# Fitting a nanobody to a KaiB domain-containing protein

A surface that mixes acidic and hydrophobic side chains poses a chemical problem: a binder must cover the nonpolar groups while compensating any carboxylate that it deprives of water. The site on this target, a KaiB domain-containing protein, presented such a mixture along a helix and its neighbouring strands.

Target sequence: MLGRGRHRSLSPYGHIKLALFVDGGLLSTFVLKQVDDLKEEFDIQDDQLTTYNVRDDIEVAMEYNIIACPTLVRLDVRPPRFLIGELRNRAMVLAFLNINAADGKQG

Starting nanobody: QVQLQESGGGLVQPGGSLRLSCAASGSISNYDVMGWYRQTPGNQRELVATINRAGIALYADSLKGRFTISRENAENTVYLQMNSLKPEDTAIYYCKYVDILADGGRYDYWGQGTQVTVSS

Co-folded model of the target and the binder:
């Protein structure tokens, strides 16, 4: 039933673009694993998520005003939406993933 | 493609001042960040200061109060005013231009570097 090539047309999250901002801290390392699990559960492809280290990618972190790590950002909505901290609260994660681009308003 | 032209480096005595300039040309973005990094032999490049188009700047903690970054958006030029220079400020200073894309991607461009030497 799950044929190759049909998977993307059935994914509710195929349009999502994500950035994950991390540092060298223990919480950020833990969230990297949580993000791997999230990508598998919600069928988020590798090209849908970019991971930045705020010490190496200072300019990107500054432009998005990243003040805490880890922070997950929805880039496919305007303005971008942020989820700060670890991803243990499933209801918050689902709400974050289900933010509608139309509700985010184009700038 | 972005090209960067640095100037202003040189030899200066401790306590002296220098002003570095970097002009960007080519495919200039409205969402860029410009800044300065420096490098000593055997070490990685380290941030000195960076500034976005709105004029919001960040500085390395070790440089508090001695260096000032500014930019002139109309000329796509960033400046680094370096005061109260110390021998430990001796390094090659590199201009960096970062084009931040709407999808979260980025392109980095580096200048050729300009030598700053602080020696009596």
């Amino acid at each position: 039933m799950l044929g190759r090539g049909r998977h993307r047309s059935l994914s509710p999250y195929g349009h999502i673009k994500l950035a994950l901002f991390v540092d060298g801290g223990l919480l950020s390392t833990f969230v990297l694993k949580q993000v791997d699990d999230l990508k598998e559960e919600f069928d988020i492809q590798d090209d849908q998520l970019t991971t930045y280290n705020v010490r190496d990618d200072i300019e990107v972190a500054m432009e998005y005003n990243i003040i805490a790590c880890p922070t997950l950002v929805r880039l496919d909505v305007r303005p971008p939406r942020f989820l700060i901290g670890e991803l243990r609260n499933r209801a918050m994660v689902l709400a974050f993933l289900n933010i509608n681009a139309a509700d985010g308003k184009q700038g | 493609q972005v090209q960067l032209q640095e100037s202003g480096g040189g030899l200066v005595q401790p306590g002296g001042s220098l002003r570095l300039s970097c002009a960007a040309s080519g495919s200039i973005s409205n969402y860029d960040v410009m800044g300065w990094y420096r490098q000593t032999p055997g070490n990685q490049r380290e941030l000195v200061a960076t500034i976005n188009r709105a004029g919001i700047a960040l500085y390395a903690d070790s440089l508090k109060g001695r260096f000032t970054i500014s930019r002139e958006n109309a000329e796509n030029t960033v400046y680094l005013q370096m005061n109260s220079l110390k021998p430990e400020d001796t390094a090659i200073y590199y201009c960096k231009y970062v084009d931040i894309l709407a999808d979260g991607g980025r392109y980095d461009y580096w200048g050729q570097g300009t030598q700053v030497t602080v020696s009596s």

All structures and effects on binding were computed rather than measured. Residues are numbered sequentially along each chain, without an antibody scheme. Each round mutated the parent, the best binder so far.

In the starting model, target Glu59 formed a salt bridge with binder Lys96 and a hydrogen bond with binder Tyr37, while Val33 and Val98 of the binder packed against it. Nearby, the binder's framework Leu47 rested on target Ile58.

## CDR2 and the periphery of CDR3

In round 1, Leu58 to Tyr with Lys96 to Arg made predicted binding weaker. CDR2 Leu58 had grazed target Ile58 and Met62, and CDR3 Lys96 had paired with target Glu59. The variant could not be placed reliably. Arginine preserved the charge, so either its shape or the larger tyrosine may have fitted poorly.

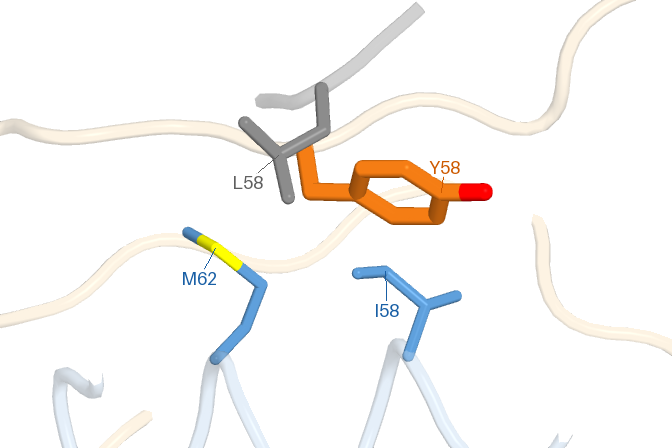
Leu58 to Tyr near target Ile58 and Met62, with the old side chain gray, the new one orange and target residues blue. Here and below, any dashes link polar atoms that lie close in one sampled model; the discussion ignores those that don't recur across predictions.

In round 2, Ile56 to Val with Arg106 to Ala likely made the nanobody a tighter binder than its parent, by prediction. CDR2 position 56 brushed target Met62 before and after. CDR3 Arg106 had packed against target Asp57 and Val60 and formed salt bridges with Asp57 and Glu59, whereas alanine only skimmed target Tyr52 and Val60. These contacts did not explain the gain. Both mutations were kept.

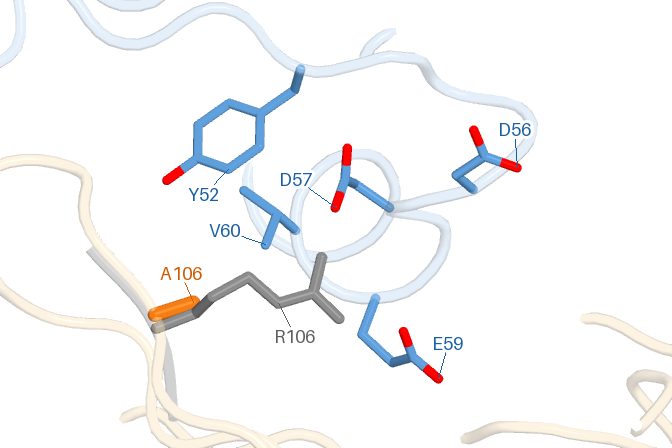
Arg106 to Ala near target Tyr52, Asp57, Glu59 and Val60.

Following Leu58 to Val and Ala102 to Pro in round 3, predicted affinity decreased. Valine packed against target Met62, which leucine had only grazed, but CDR3 position 102 lost its light contact with target Leu75 and Arg78. Proline may have constrained the loop unfavourably, although its effect was not isolated. The parent stayed.

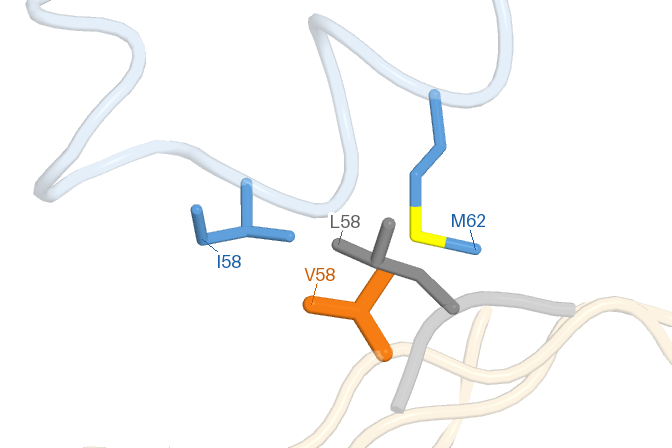
Leu58 to Val beside target Ile58 and Met62.

## CDR3 across the helix and strand

Introduced in round 4, Leu58 to Val and Ile100 to Tyr gave a severely compromised predicted affinity. CDR3 Ile100 had nestled against target Val60, Glu63 and Tyr64, where an aromatic ring may have been too bulky. No dependable complex emerged to confirm this, and the pair was discarded.

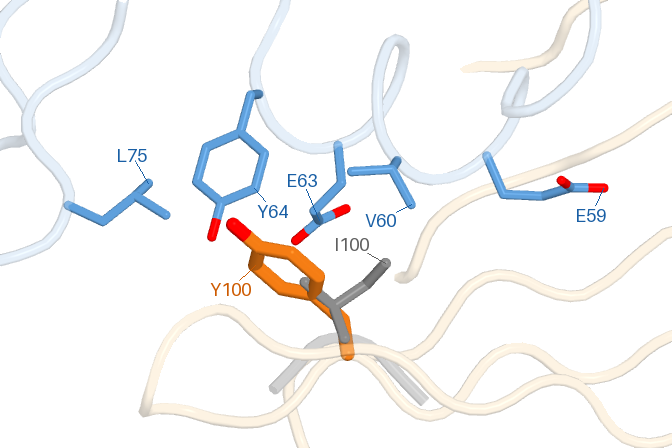
Ile100 to Tyr, laid onto the parent's pose, near target Val60, Glu63 and Tyr64.

With Val98 to Ile and Ile100 to Val in round 5, computed binding came out far weaker than for the parent, which was retained. The exchange added a carbon beside target Glu59 and removed one beside target Val60. The loss of a reliable pose after such conservative mutations suggested a close steric fit at one or both CDR3 positions.

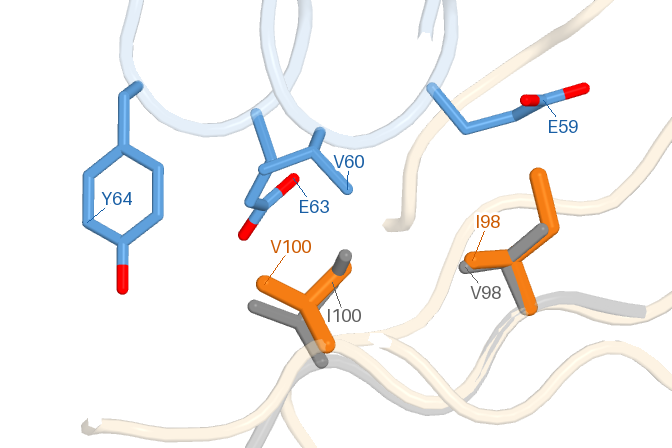
Val98 to Ile and Ile100 to Val, laid onto the parent's pose, near target Glu59, Val60, Glu63 and Tyr64.

In round 6, Val98 to Arg with Ile100 to Tyr made predicted binding much weaker, and both were dropped. Arginine offered a positive charge where valine had touched target Glu59, yet the binder's placement became uncertain. Any attraction apparently could not offset disturbed packing at position 98, position 100 or both.

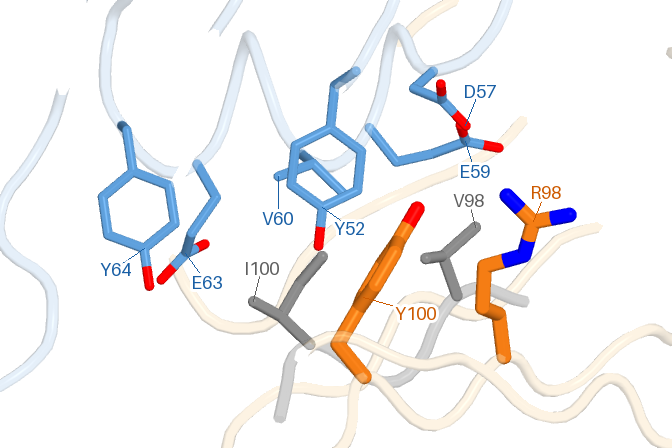
Val98 to Arg and Ile100 to Tyr near target Asp57, Glu59, Val60 and Glu63.

In round 7, Leu58 to Val with Gly104 to Pro was predicted to make a far looser binder. The backbone of CDR3 Gly104 had hydrogen-bonded to target Tyr52. Proline restricts backbone geometry, but without a trustworthy model its effect could not be separated from that of shortening Leu58. Neither was carried forward.

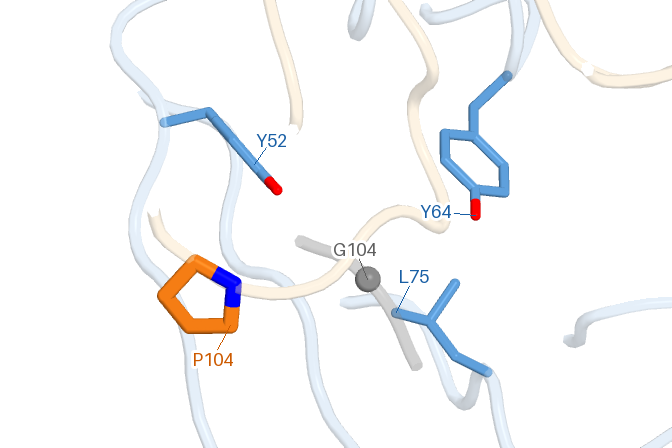
Gly104 to Pro, laid onto the parent's pose, near target Tyr52, Tyr64 and Leu75.

Following Ile100 to His and Ala102 to Tyr in round 8, modelled affinity decreased sharply, and the parent stood. Histidine put a polar ring where isoleucine had packed on the target helix, while tyrosine added bulk near target Leu75 and Arg78. Either could have explained the absence of a well-defined complex.

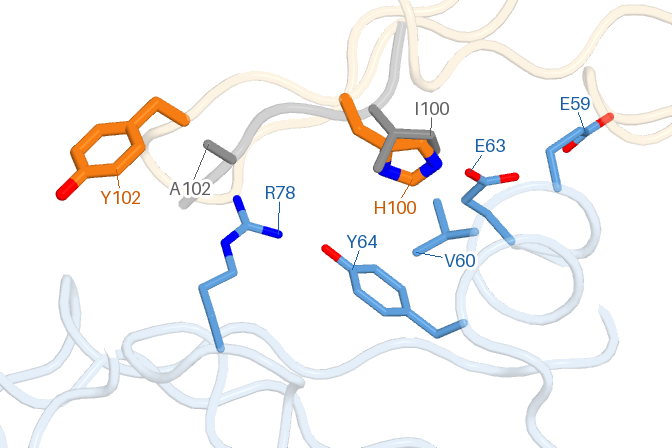
Ile100 to His and Ala102 to Tyr, laid onto the parent's pose, near target Val60, Glu63, Tyr64 and Arg78.

## Around target Met62 and Glu59

Introduced in round 9, Val33 to Ala and Thr50 to Ile gave a greatly compromised predicted affinity and were rejected. CDR1 Val33 had covered target Glu59 and Met62, and CDR2 Thr50 had met the same methionine. Alanine may have left a gap, or isoleucine caused crowding, but the structure was too uncertain to tell.

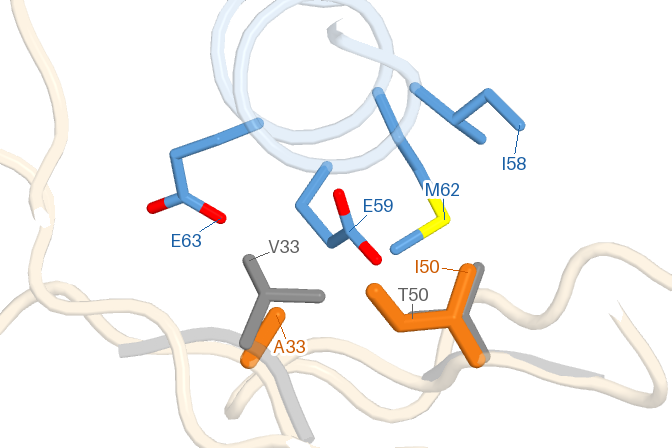
Val33 to Ala and Thr50 to Ile, laid onto the parent's pose, near target Ile58, Glu59 and Met62.

With Thr50 to Val and Ile51 to Phe in round 10, computed binding came out much weaker, with no convincing pose. Valine resembles threonine in shape but lacks its hydroxyl. Binder Ile51 had scarcely reached target Met62, so phenylalanine might instead have disturbed CDR2 itself. The parent remained.

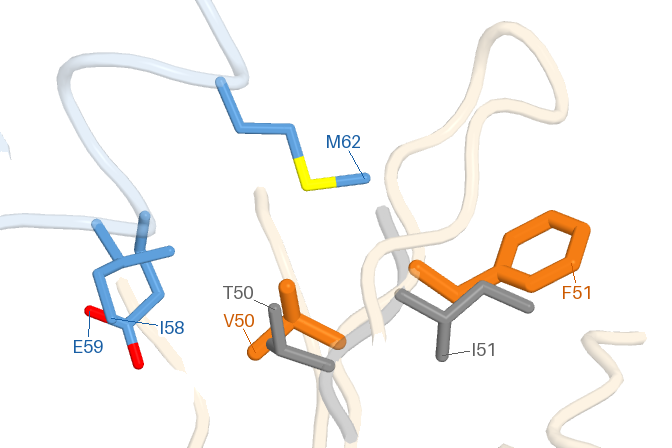
Thr50 to Val and Ile51 to Phe near target Ile58, Glu59 and Met62.

In round 11, Ile51 to Gln with Lys96 to Asn made predicted binding far weaker and left the binding geometry unresolved. A short, neutral asparagine could not reproduce the salt bridge to target Glu59. That was a plausible cause, although the newly polar position 51 may have contributed. Both were discarded.

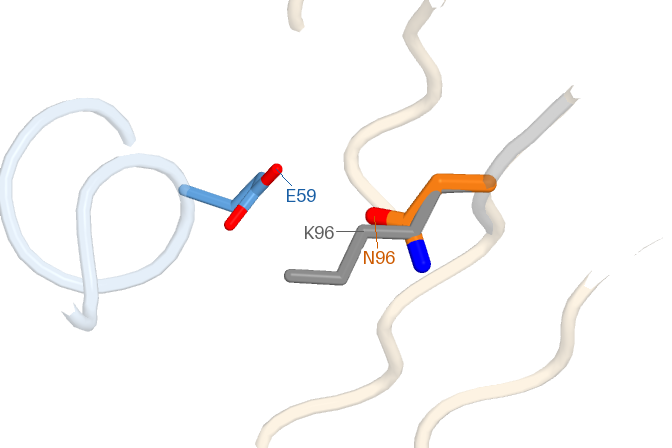
Lys96 to Asn, laid onto the parent's pose, beside target Glu59.

In round 12, Thr50 to His with Ala106 to Met was predicted to make a much looser binder, so neither was kept. Both added bulk, the first against target Met62 and the second near target Tyr52 and Val60. Crowding was possible, though no credible pose showed it.

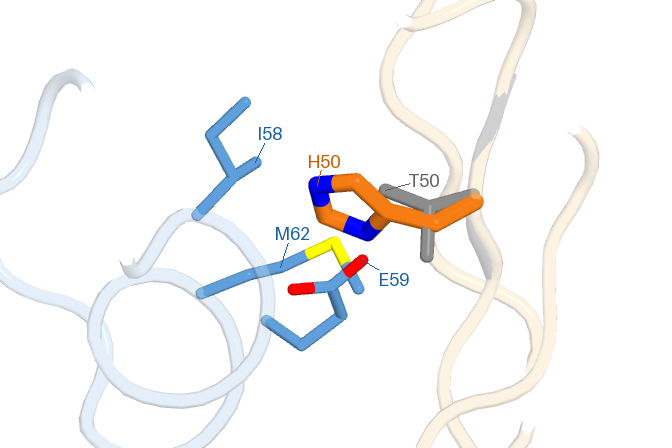
Thr50 to His, laid onto the parent's pose, near target Ile58, Glu59 and Met62.

## The CDR3 tip and CDR1

Following Asp103 to Gly and Gly105 to Arg in round 13, predicted affinity increased, giving a new parent. The light contacts of position 103 moved from target Lys17 and Leu75 to Thr50 and Tyr52, and those of position 105 from target Tyr52 to Asp47. A more positive loop may have suited this acidic neighbour, or the relocated glycine may have eased a different bend.

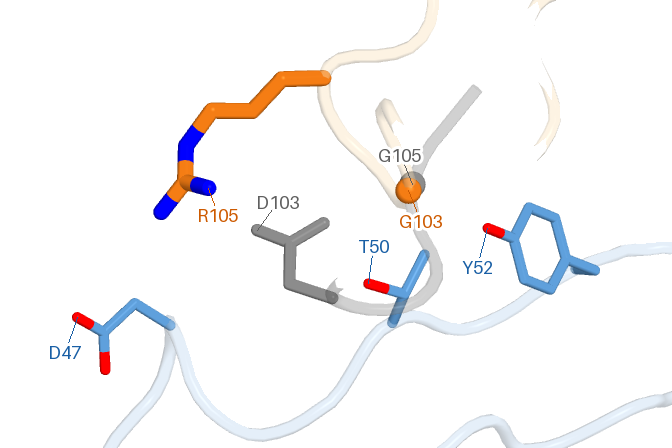
Asp103 to Gly and Gly105 to Arg, with the old binder laid onto the new pose, near target Asp47, Thr50 and Tyr52.

Introduced in round 14, Tyr31 to Ile and Ala102 to Thr gave an improved predicted affinity and were retained. Neither position had touched the target consistently in the parent. Now CDR1 Ile31 packed against target Glu63, and Thr102 grazed target Leu75. The added packing probably helped, although the mutations were not tested separately.

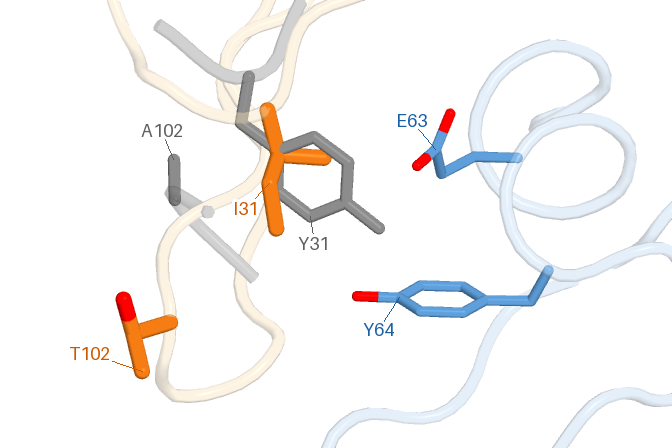
Tyr31 to Ile and Ala102 to Thr, with target Glu63 and Tyr64.

With Val33 to Phe and Thr102 to Asn in round 15, computed binding came out weaker, and the parent was kept. Asn102 lost touch with target Leu75. Phe33 reached target Glu63 as well as Glu59 and Met62, but Glu63 lost its packing with binder Ile31 and its hydrogen bond to binder Asn52, and lay near the like charge of binder Asp32. Binder Thr50 shifted from target Met62 to Glu59. The ring seemingly gained contact at its neighbours' expense.

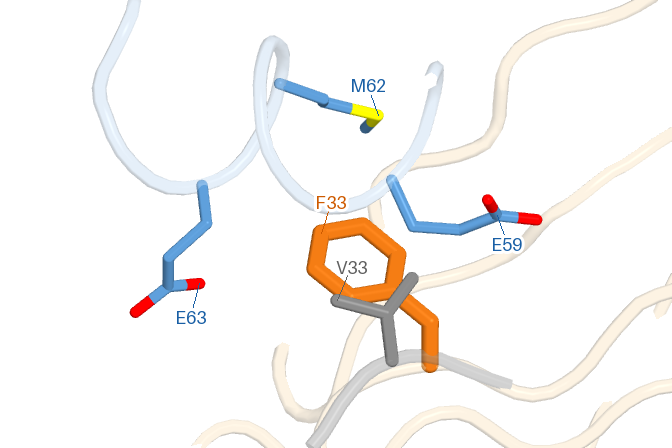
Val33 to Phe beside target Glu59, Met62 and Glu63.

In round 16, Val33 to Leu with Arg105 to Gly made predicted binding much weaker, and the variant, lacking a secure pose, was dropped. Leucine may have overfilled the space by target Glu59 and Met62. Alternatively, glycine may have loosened the loop where arginine had by then brushed target Thr50 and Tyr52.

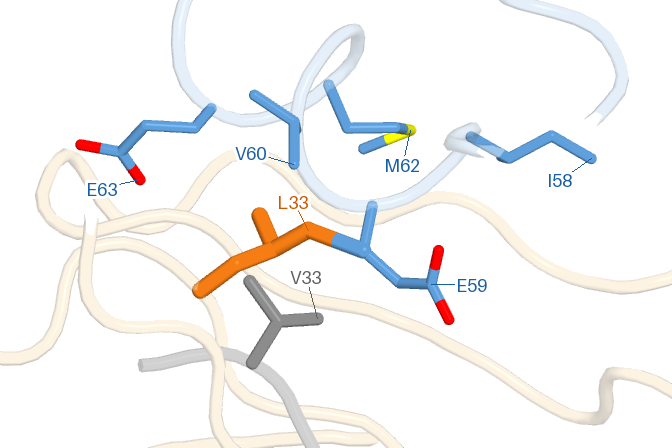
Val33 to Leu near target Glu59, Met62 and Glu63.

In round 17, Leu101 to Gly with Gly104 to Pro was predicted to make a tighter binder, and both were kept. Leu101 had made no lasting contact, whereas glycine grazed target Tyr64. Pro104 preserved the backbone hydrogen bond to target Tyr52, added another to target Thr50, and packed against target Lys17, Gln48 and Leu49. Unlike in round 7, proline had Leu58 intact and glycines at 101 and 103, which may have let the loop accommodate it.

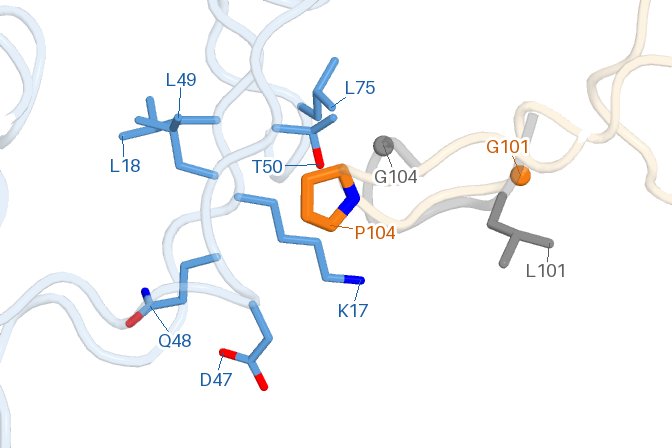
Leu101 to Gly and Gly104 to Pro, with target Lys17, Gln48, Leu49 and Thr50.

## The interface as a whole

Round 17 gave the best design, predicted to bind far better than the starting nanobody and modelled with a confident interface.

Final sequence: QVQLQESGGGLVQPGGSLRLSCAASGSISNIDVMGWYRQTPGNQRELVATINRAGVALYADSLKGRFTISRENAENTVYLQMNSLKPEDTAIYYCKYVDIGTGPRAYDYWGQGTQVTVSS

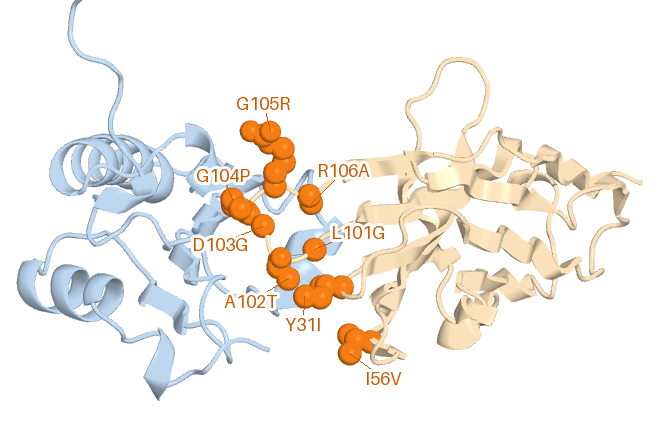
The final complex, with the target pale blue, the binder pale orange and side chains that differ from the start as orange spheres.

The predictions favoured surrounding target Glu59 with the binder's Lys96 charge, Tyr37 hydroxyl and compact valines at 33 and 98. They favoured modest side chains over target Met62, supplied by binder Thr50, Val56 and Leu58, with Leu47 on target Ile58. Binder Ile100 provided aliphatic packing on target Val60, Glu63 and Tyr64, while binder Ile31 and the Asn52 amide also engaged Glu63. Along the target strand, the preferred CDR3 tip combined glycines with Pro104, and binder residues 104 to 106 made backbone hydrogen bonds to target Thr50 and Tyr52.

The predictions argued against resizing binder Val33 or replacing Thr50, Ile51, Leu58, Lys96, Val98 or Ile100, and the salt bridges of Arg106 appeared dispensable. Because mutations always came in pairs, each of these preferences remained an inference.